# A minibinder for ribose 5-phosphate isomerase B

Look first at a tyrosine on one of the target's helices, offering both a ring to lean on and a hydroxyl for hydrogen bonds. It belongs to bacterial ribose 5-phosphate isomerase B, also called allose 6-phosphate isomerase.

Our target: MKLAIGNDHVAVEMKNQIKAYLEEKGIEVIDVGTNSTERFNYPISGYKVAKLVASGKVDGGVLICGTGIGISLAANKVKGIRACACSEPYSAKLSKQHNNSNIIAFGARVIGIETAKMIVDEWLGAKYEGGRHQVRIDMISEIENTGHLKAADED

Our starting binder, with three helices: GEEPPTVEEHRALYAEMEAVGENGEDPTEVRRKHRDMLRRNMRAQGYSEEEISEVVAEVAEYNRAAGNELFDPSENS

Predicted starting complex, target first:
Amino acid sequence: MKLAIGNDHVAVEMKNQIKAYLEEKGIEVIDVGTNSTERFNYPISGYKVAKLVASGKVDGGVLICGTGIGISLAANKVKGIRACACSEPYSAKLSKQHNNSNIIAFGARVIGIETAKMIVDEWLGAKYEGGRHQVRIDMISEIENTGHLKAADED
Amino acid sequence: GEEPPTVEEHRALYAEMEAVGENGEDPTEVRRKHRDMLRRNMRAQGYSEEEISEVVAEVAEYNRAAGNELFDPSENS
């Protein structure tokens, strides 16, 4: 398994801790983030990880900023990306099981390293369930590809 | 100052969240515990109460917009 990881300046320490944790599990990690604590624009890391995931060069990604929210929003602008920001591991599990997330995000200001490890563990261990969930994912893809949603526009 | 949540507290809360989510139970108590855990973690890092309230509100709005009512910490704000 190969993952990309990216961060902003707030999350340098947590990113390196999570990178090391993933490597201990035998996962190859491509770090496109920053190791400087000087101000760093999170959309840069969000974009880089998202492009690697969307192109199939990695199997998924991890993004870390202050809350995880902004960096995931940036990643979600890349076609094919389903980035979910989580502050606890159960939502991370469901994001894979129900939403087939391919990037998980969290916030170094909001959670500690033990919660971050649990988020990553549950996300990696979860399997997409398909079935009824695919209907909604297809609707998300329709919006992404066309800018419209037929079901809502034709009511 | 306030102590950060322990590893044992994290594990206990996650197990409770999973049980509540899987069984469709009332999430009120797990929401409260989750909010308290986020606030404790931010206080342990030295954030002001104003910053904590702003961040918790942002997380709550994100979860509400995503339909994740189980982990919406805004219930008691």

Every structure and outcome we discuss comes from computing and assessing models of the complex, and none is measured. Each candidate carries mutations of the best binder so far, which we call the parent.

## The loop around target Val110

We begin with alanine in place of Leu38, and computed binding goes down. From the binder's second helix, leucine rests against target Val110, which alanine hardly reaches. The shorter side chain probably leaves a gap, and we keep the parent.

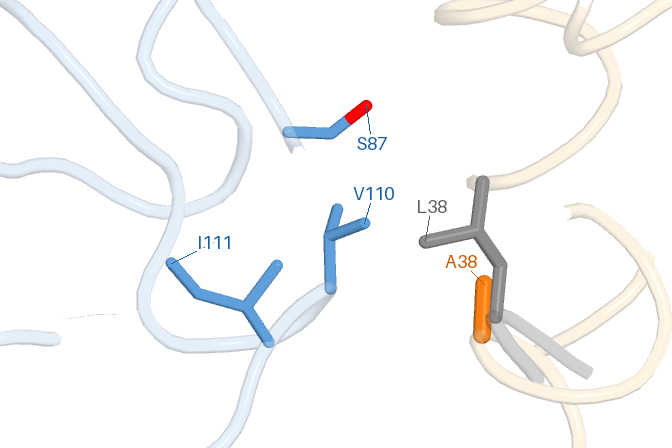
Alanine (orange) in place of binder Leu38 (gray), with target Ser87, Val110 and Ile111 in blue. Here and below, any dashes link polar atoms that lie close in one sampled model; the text goes by what most predictions agree on, which may be fewer bonds.

Next come leucine in place of Asn41 and valine in place of Phe71, for a large predicted loss. Asn41 hydrogen-bonds to the backbone of target Val110, while Phe71, in the binder's tail, lies against target Glu88, Tyr90 and Ser91. Leucine cannot make that bond and valine lacks the ring, but without a reliable model of this complex we cannot divide the blame.

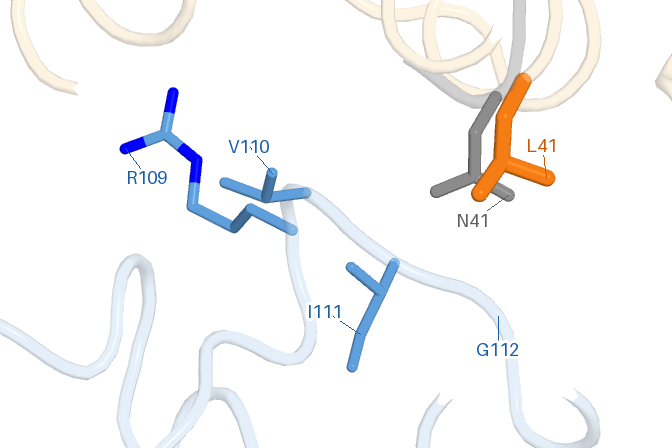
Leucine in place of Asn41, overlaid on the parent's pose beside target Val110 and Ile111.

## The binder's helical faces

Now take leucine in place of both Val7 and His34, with isoleucine in place of both Val55 and Val59. This candidate is more likely to bind, by the model, and becomes the parent. Position 7 still meets target Glu114, and position 34 gives up a hydrogen bond to target Ser87 but stays against Glu88. On the third helix, where the valines only graze the target, Ile55 reaches its Arg109 and Ile59 its Val110. Fuller nonpolar packing may be the reason, though no mutation is isolated.

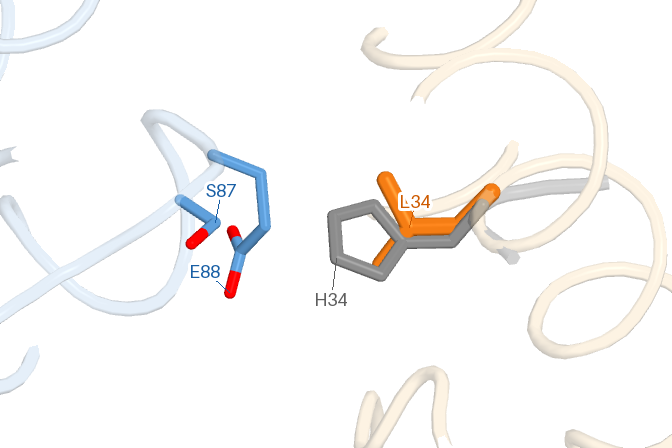
Leucine in place of His34, beside target Ser87 and Glu88.

We try arginine in place of Tyr14, lysine in place of Glu18, threonine in place of Gln45 and isoleucine in place of Glu58. Computed binding falls sharply. In the parent, Tyr14 touches target Pro89, Glu18 forms a salt bridge with target Lys93, Gln45 hydrogen-bonds to the target backbone at Ala108 and Arg109, and Glu58 to target Thr67. Reversing the charge opposite that lysine could hurt, but the candidate's placement is too uncertain to say.

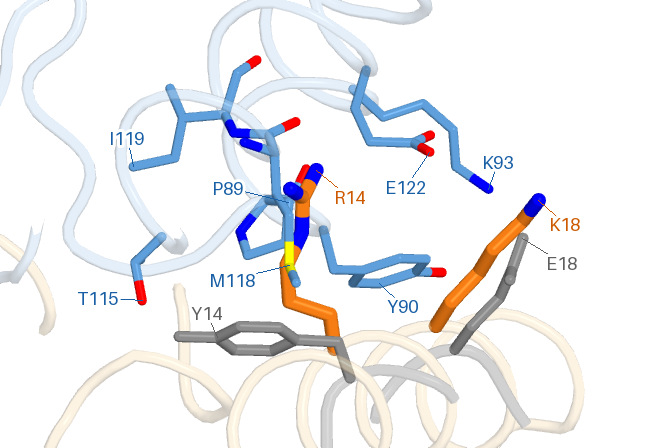
Arginine in place of Tyr14 and lysine in place of Glu18, overlaid on the parent's pose near target Pro89, Tyr90 and Lys93.

Aspartate in place of Ser53, with isoleucine in place of Val56, brings a predicted gain, and both carry forward. Neither third-helix position holds a steady contact with the target before or after, so contacts do not explain this result.

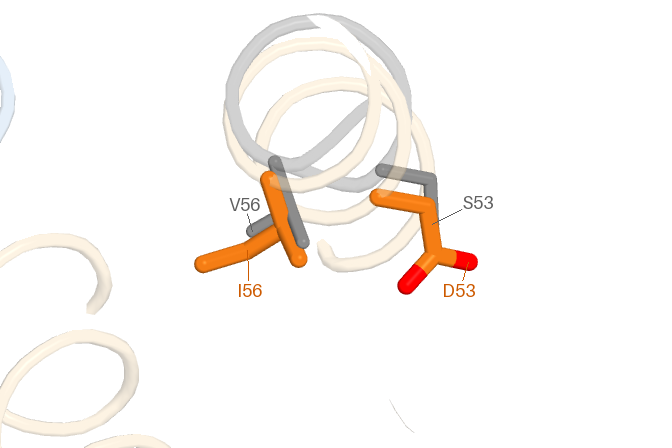
Aspartate in place of Ser53 and isoleucine in place of Val56, with no target residue near enough to draw.

With histidine in place of Met42, the binder is far less likely to bind, by the model. This second-helix methionine lies against target Val110. The candidate cannot be placed reliably, but a rigid, polar ring is plausibly a poor substitute for a flexible, greasy chain.

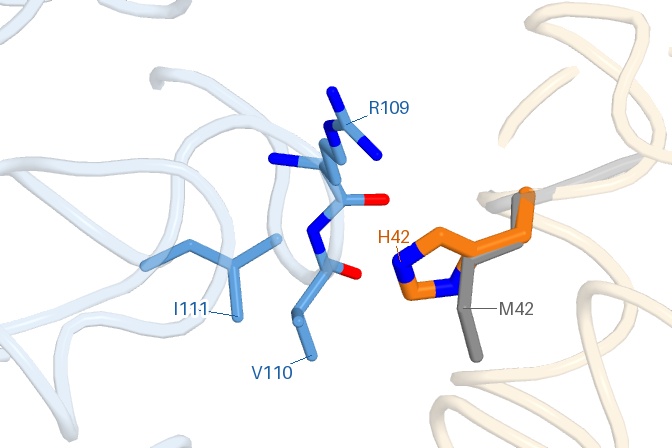
Histidine in place of Met42, overlaid on the parent's pose near target Arg109, Val110 and Ile111.

Consider isoleucine in place of Asn41, leucine in place of Met42, glutamine in place of Asn68 and alanine in place of Leu70. The predicted loss is large, and no trustworthy arrangement emerges. The parent's Asn41 and Met42 both engage target Val110, its Asn68 hydrogen-bonds to target Ser91, and its Leu70 only brushes target Tyr90. Disturbing the neighbors of that valine is one possible cause.

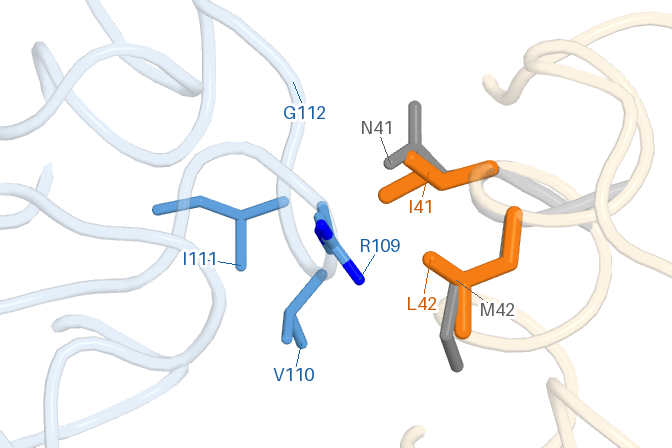
Isoleucine in place of Asn41 and leucine in place of Met42, overlaid on the parent's pose by target Val110 and Ile111.

On the first helix we put leucine in place of His10, and computed binding goes up. Histidine hydrogen-bonds to target Thr115 and leans on Met118, whereas leucine scarcely touches either. Farther along, however, binder Glu22 gains packing and a backbone hydrogen bond with target Tyr90, so the helix may settle differently. This is our new parent.

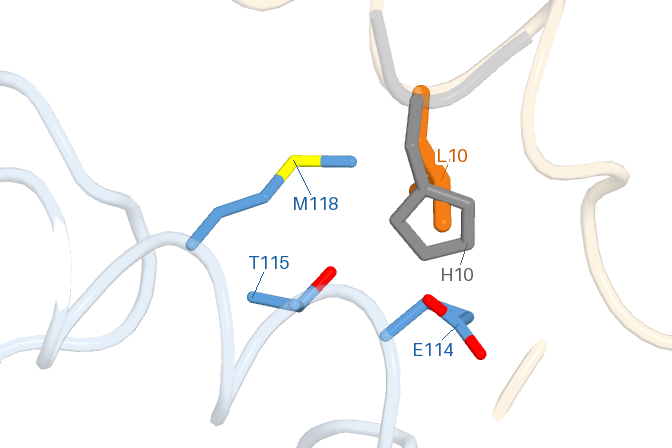
Leucine in place of His10, near target Glu114, Thr115 and Met118.

## Around target Arg109 and Tyr90

Arginine in place of Tyr47 and glutamine in place of Glu58 leave computed binding about level, so the parent stays. From a binder loop, Arg47 keeps tyrosine's packing against target Arg109 and adds a hydrogen bond to its backbone, but brings like charges together. Gln58 loses the bond to target Thr67. These effects may cancel.

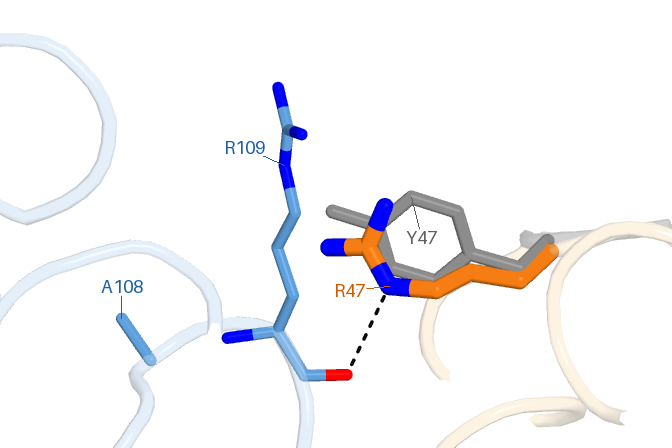
Arginine in place of Tyr47, beside target Ala108 and Arg109.

Aspartate in place of Glu22 makes little predicted difference and is not kept. The shorter acid loses its packing against target Tyr90 but preserves the hydrogen bonds, which may matter more here.

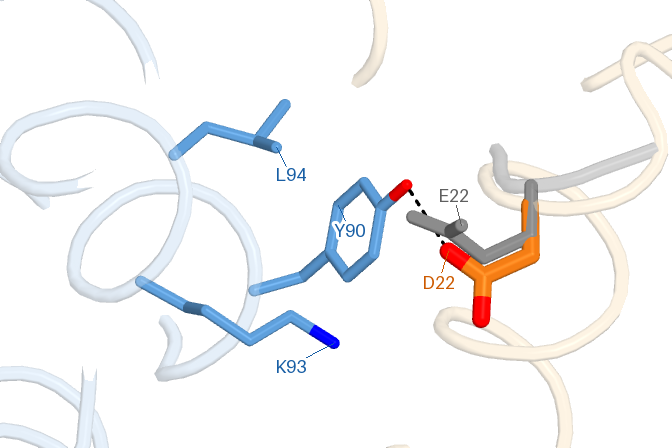
Aspartate in place of Glu22, near target Tyr90, Lys93 and Leu94.

Given glutamine in place of Asn41 and phenylalanine in place of Tyr47, the candidate is about as likely to bind, by the model. Glutamine touches target Ile111 and Gly112 without asparagine's bond to the Val110 backbone, suggesting that bond is dispensable. Phenylalanine still lies against target Arg109 despite lacking a hydroxyl. We stay with the parent.

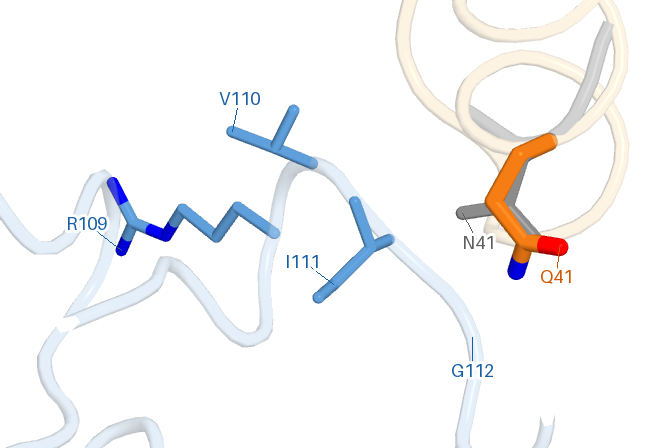
Glutamine in place of Asn41, beside target Val110, Ile111 and Gly112.

Now combine histidine in place of Leu10, alanine in place of Glu22, glutamate in place of Ile59 and tyrosine in place of Phe71. Computed binding drops steeply, leaving no dependable structure. Histidine undoes an earlier gain, alanine removes a side-chain bond to target Tyr90, glutamate puts charge where isoleucine meets target Val110, and tyrosine adds a hydroxyl near target Glu88. Any of these could contribute.

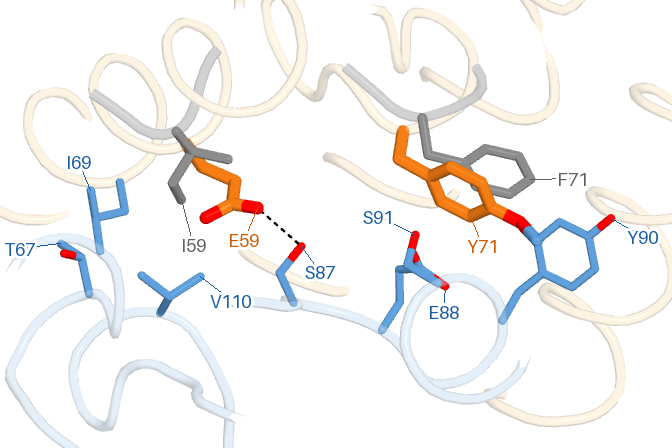
Tyrosine in place of Phe71 and glutamate in place of Ile59, with target Glu88, Tyr90 and Val110.

## The first helix and the tail

Leucine in place of Tyr14 gives a predicted loss. In this parent, tyrosine sits among target Glu88, Pro89, Thr115 and Met118, hydrogen-bonding to the threonine. Leucine lacks that bond and meets target Pro89, Tyr90, Met118 and Glu122, while binder Glu22 loses part of its hold on target Tyr90. The tyrosine may help position the whole helix.

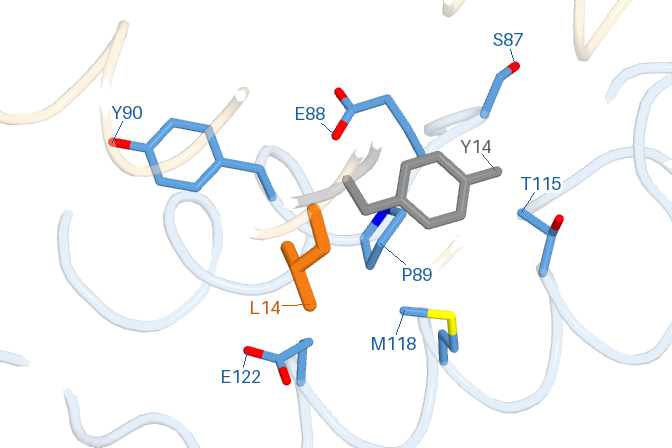
Leucine in place of Tyr14, among target Pro89, Tyr90, Thr115 and Met118.

Our next candidate has tryptophan in place of Tyr14, valine in place of Gly21, methionine in place of Glu22 and lysine in place of Asn41. By the model, it is much less likely to bind. The parent's hydrogen-bond partners for target Thr115, Tyr90 and Val110 are all replaced, and bulk arrives where glycine skims target Tyr90. Lost bonds or crowding could be responsible, but the structure is too uncertain to tell.

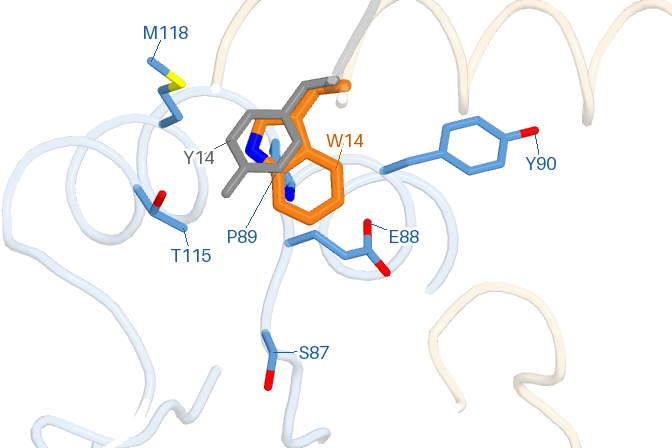
Tryptophan in place of Tyr14, overlaid on the parent's pose near target Pro89, Thr115 and Met118.

Take leucine in place of Tyr14 again, with phenylalanine in place of Tyr47, tyrosine in place of Ile59 and glutamate in place of Asn68. We see a large predicted loss. Leu14 lacks the bond to target Thr115 and Glu68 lets go of target Ser91, although Phe47 stays on target Arg109 and Tyr59 gains a bond to the backbone of target Thr67. The loss exceeds that from Leu14 alone, so the other mutations probably add to it.

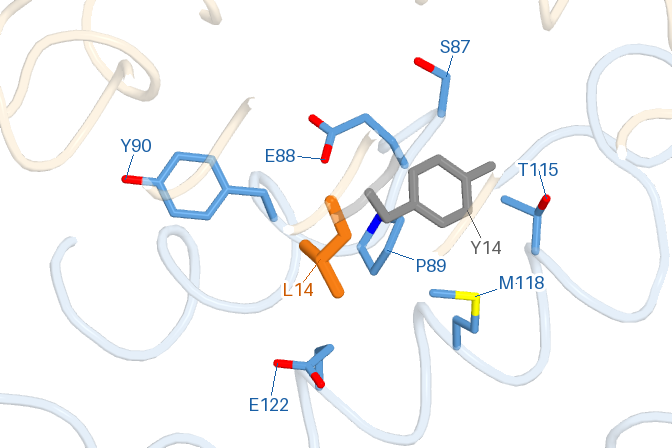
Leucine in place of Tyr14 in this combination, near target Pro89, Tyr90 and Met118.

With glutamine in place of Leu70, computed binding is essentially unchanged, and the parent stands. Leucine only grazes target Tyr90 and glutamine finds no steady partner, so this tail position seems to contribute little.

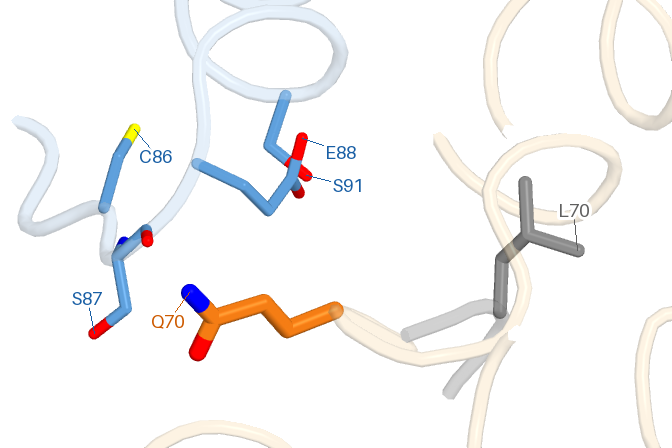
Glutamine in place of Leu70, with the parent overlaid on the new pose near target Ser87, Glu88 and Ser91.

## The whole interface

Our best design carries Leu7, Leu10, Leu34, Asp53, Ile55, Ile56 and Ile59, for a large predicted gain over the start.

Its sequence: GEEPPTLEELRALYAEMEAVGENGEDPTEVRRKLRDMLRRNMRAQGYSEEEIDEIIAEIAEYNRAAGNELFDPSENS

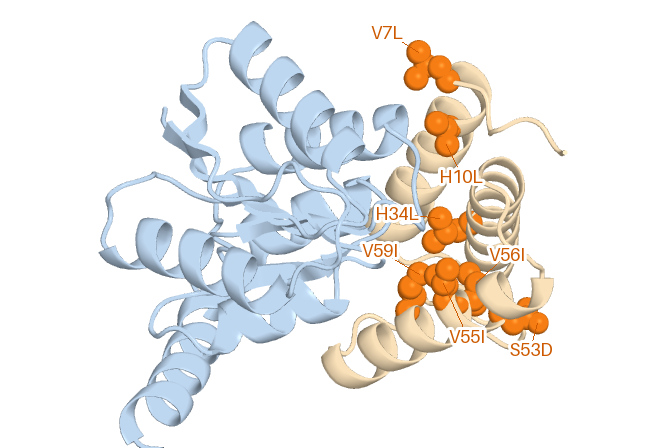
The final complex, with the target pale blue, the binder pale orange and side chains that differ from the start as orange spheres.

So what does this target want? Around its Val110, the predictions favor substantial nonpolar side chains: binder Leu38 and Met42, each tested alone, and Ile59, supported only in combination. Against target Pro89 and Thr115 they favor tyrosine at binder position 14, and beside target Tyr90 either acid serves at position 22. Leucine is preferred to histidine at binder position 10, while position 41 accommodates either amide.

The favored binder also retains Glu18 opposite target Lys93, Gln45 and Tyr47 at target Arg109, Tyr62 against target Ile69 and Phe71 against target Tyr90, though their separate contributions are untested. The predictions argue against alanine at binder position 38, histidine at 42 and leucine at 14 and, less certainly, against stripping several polar contacts at once.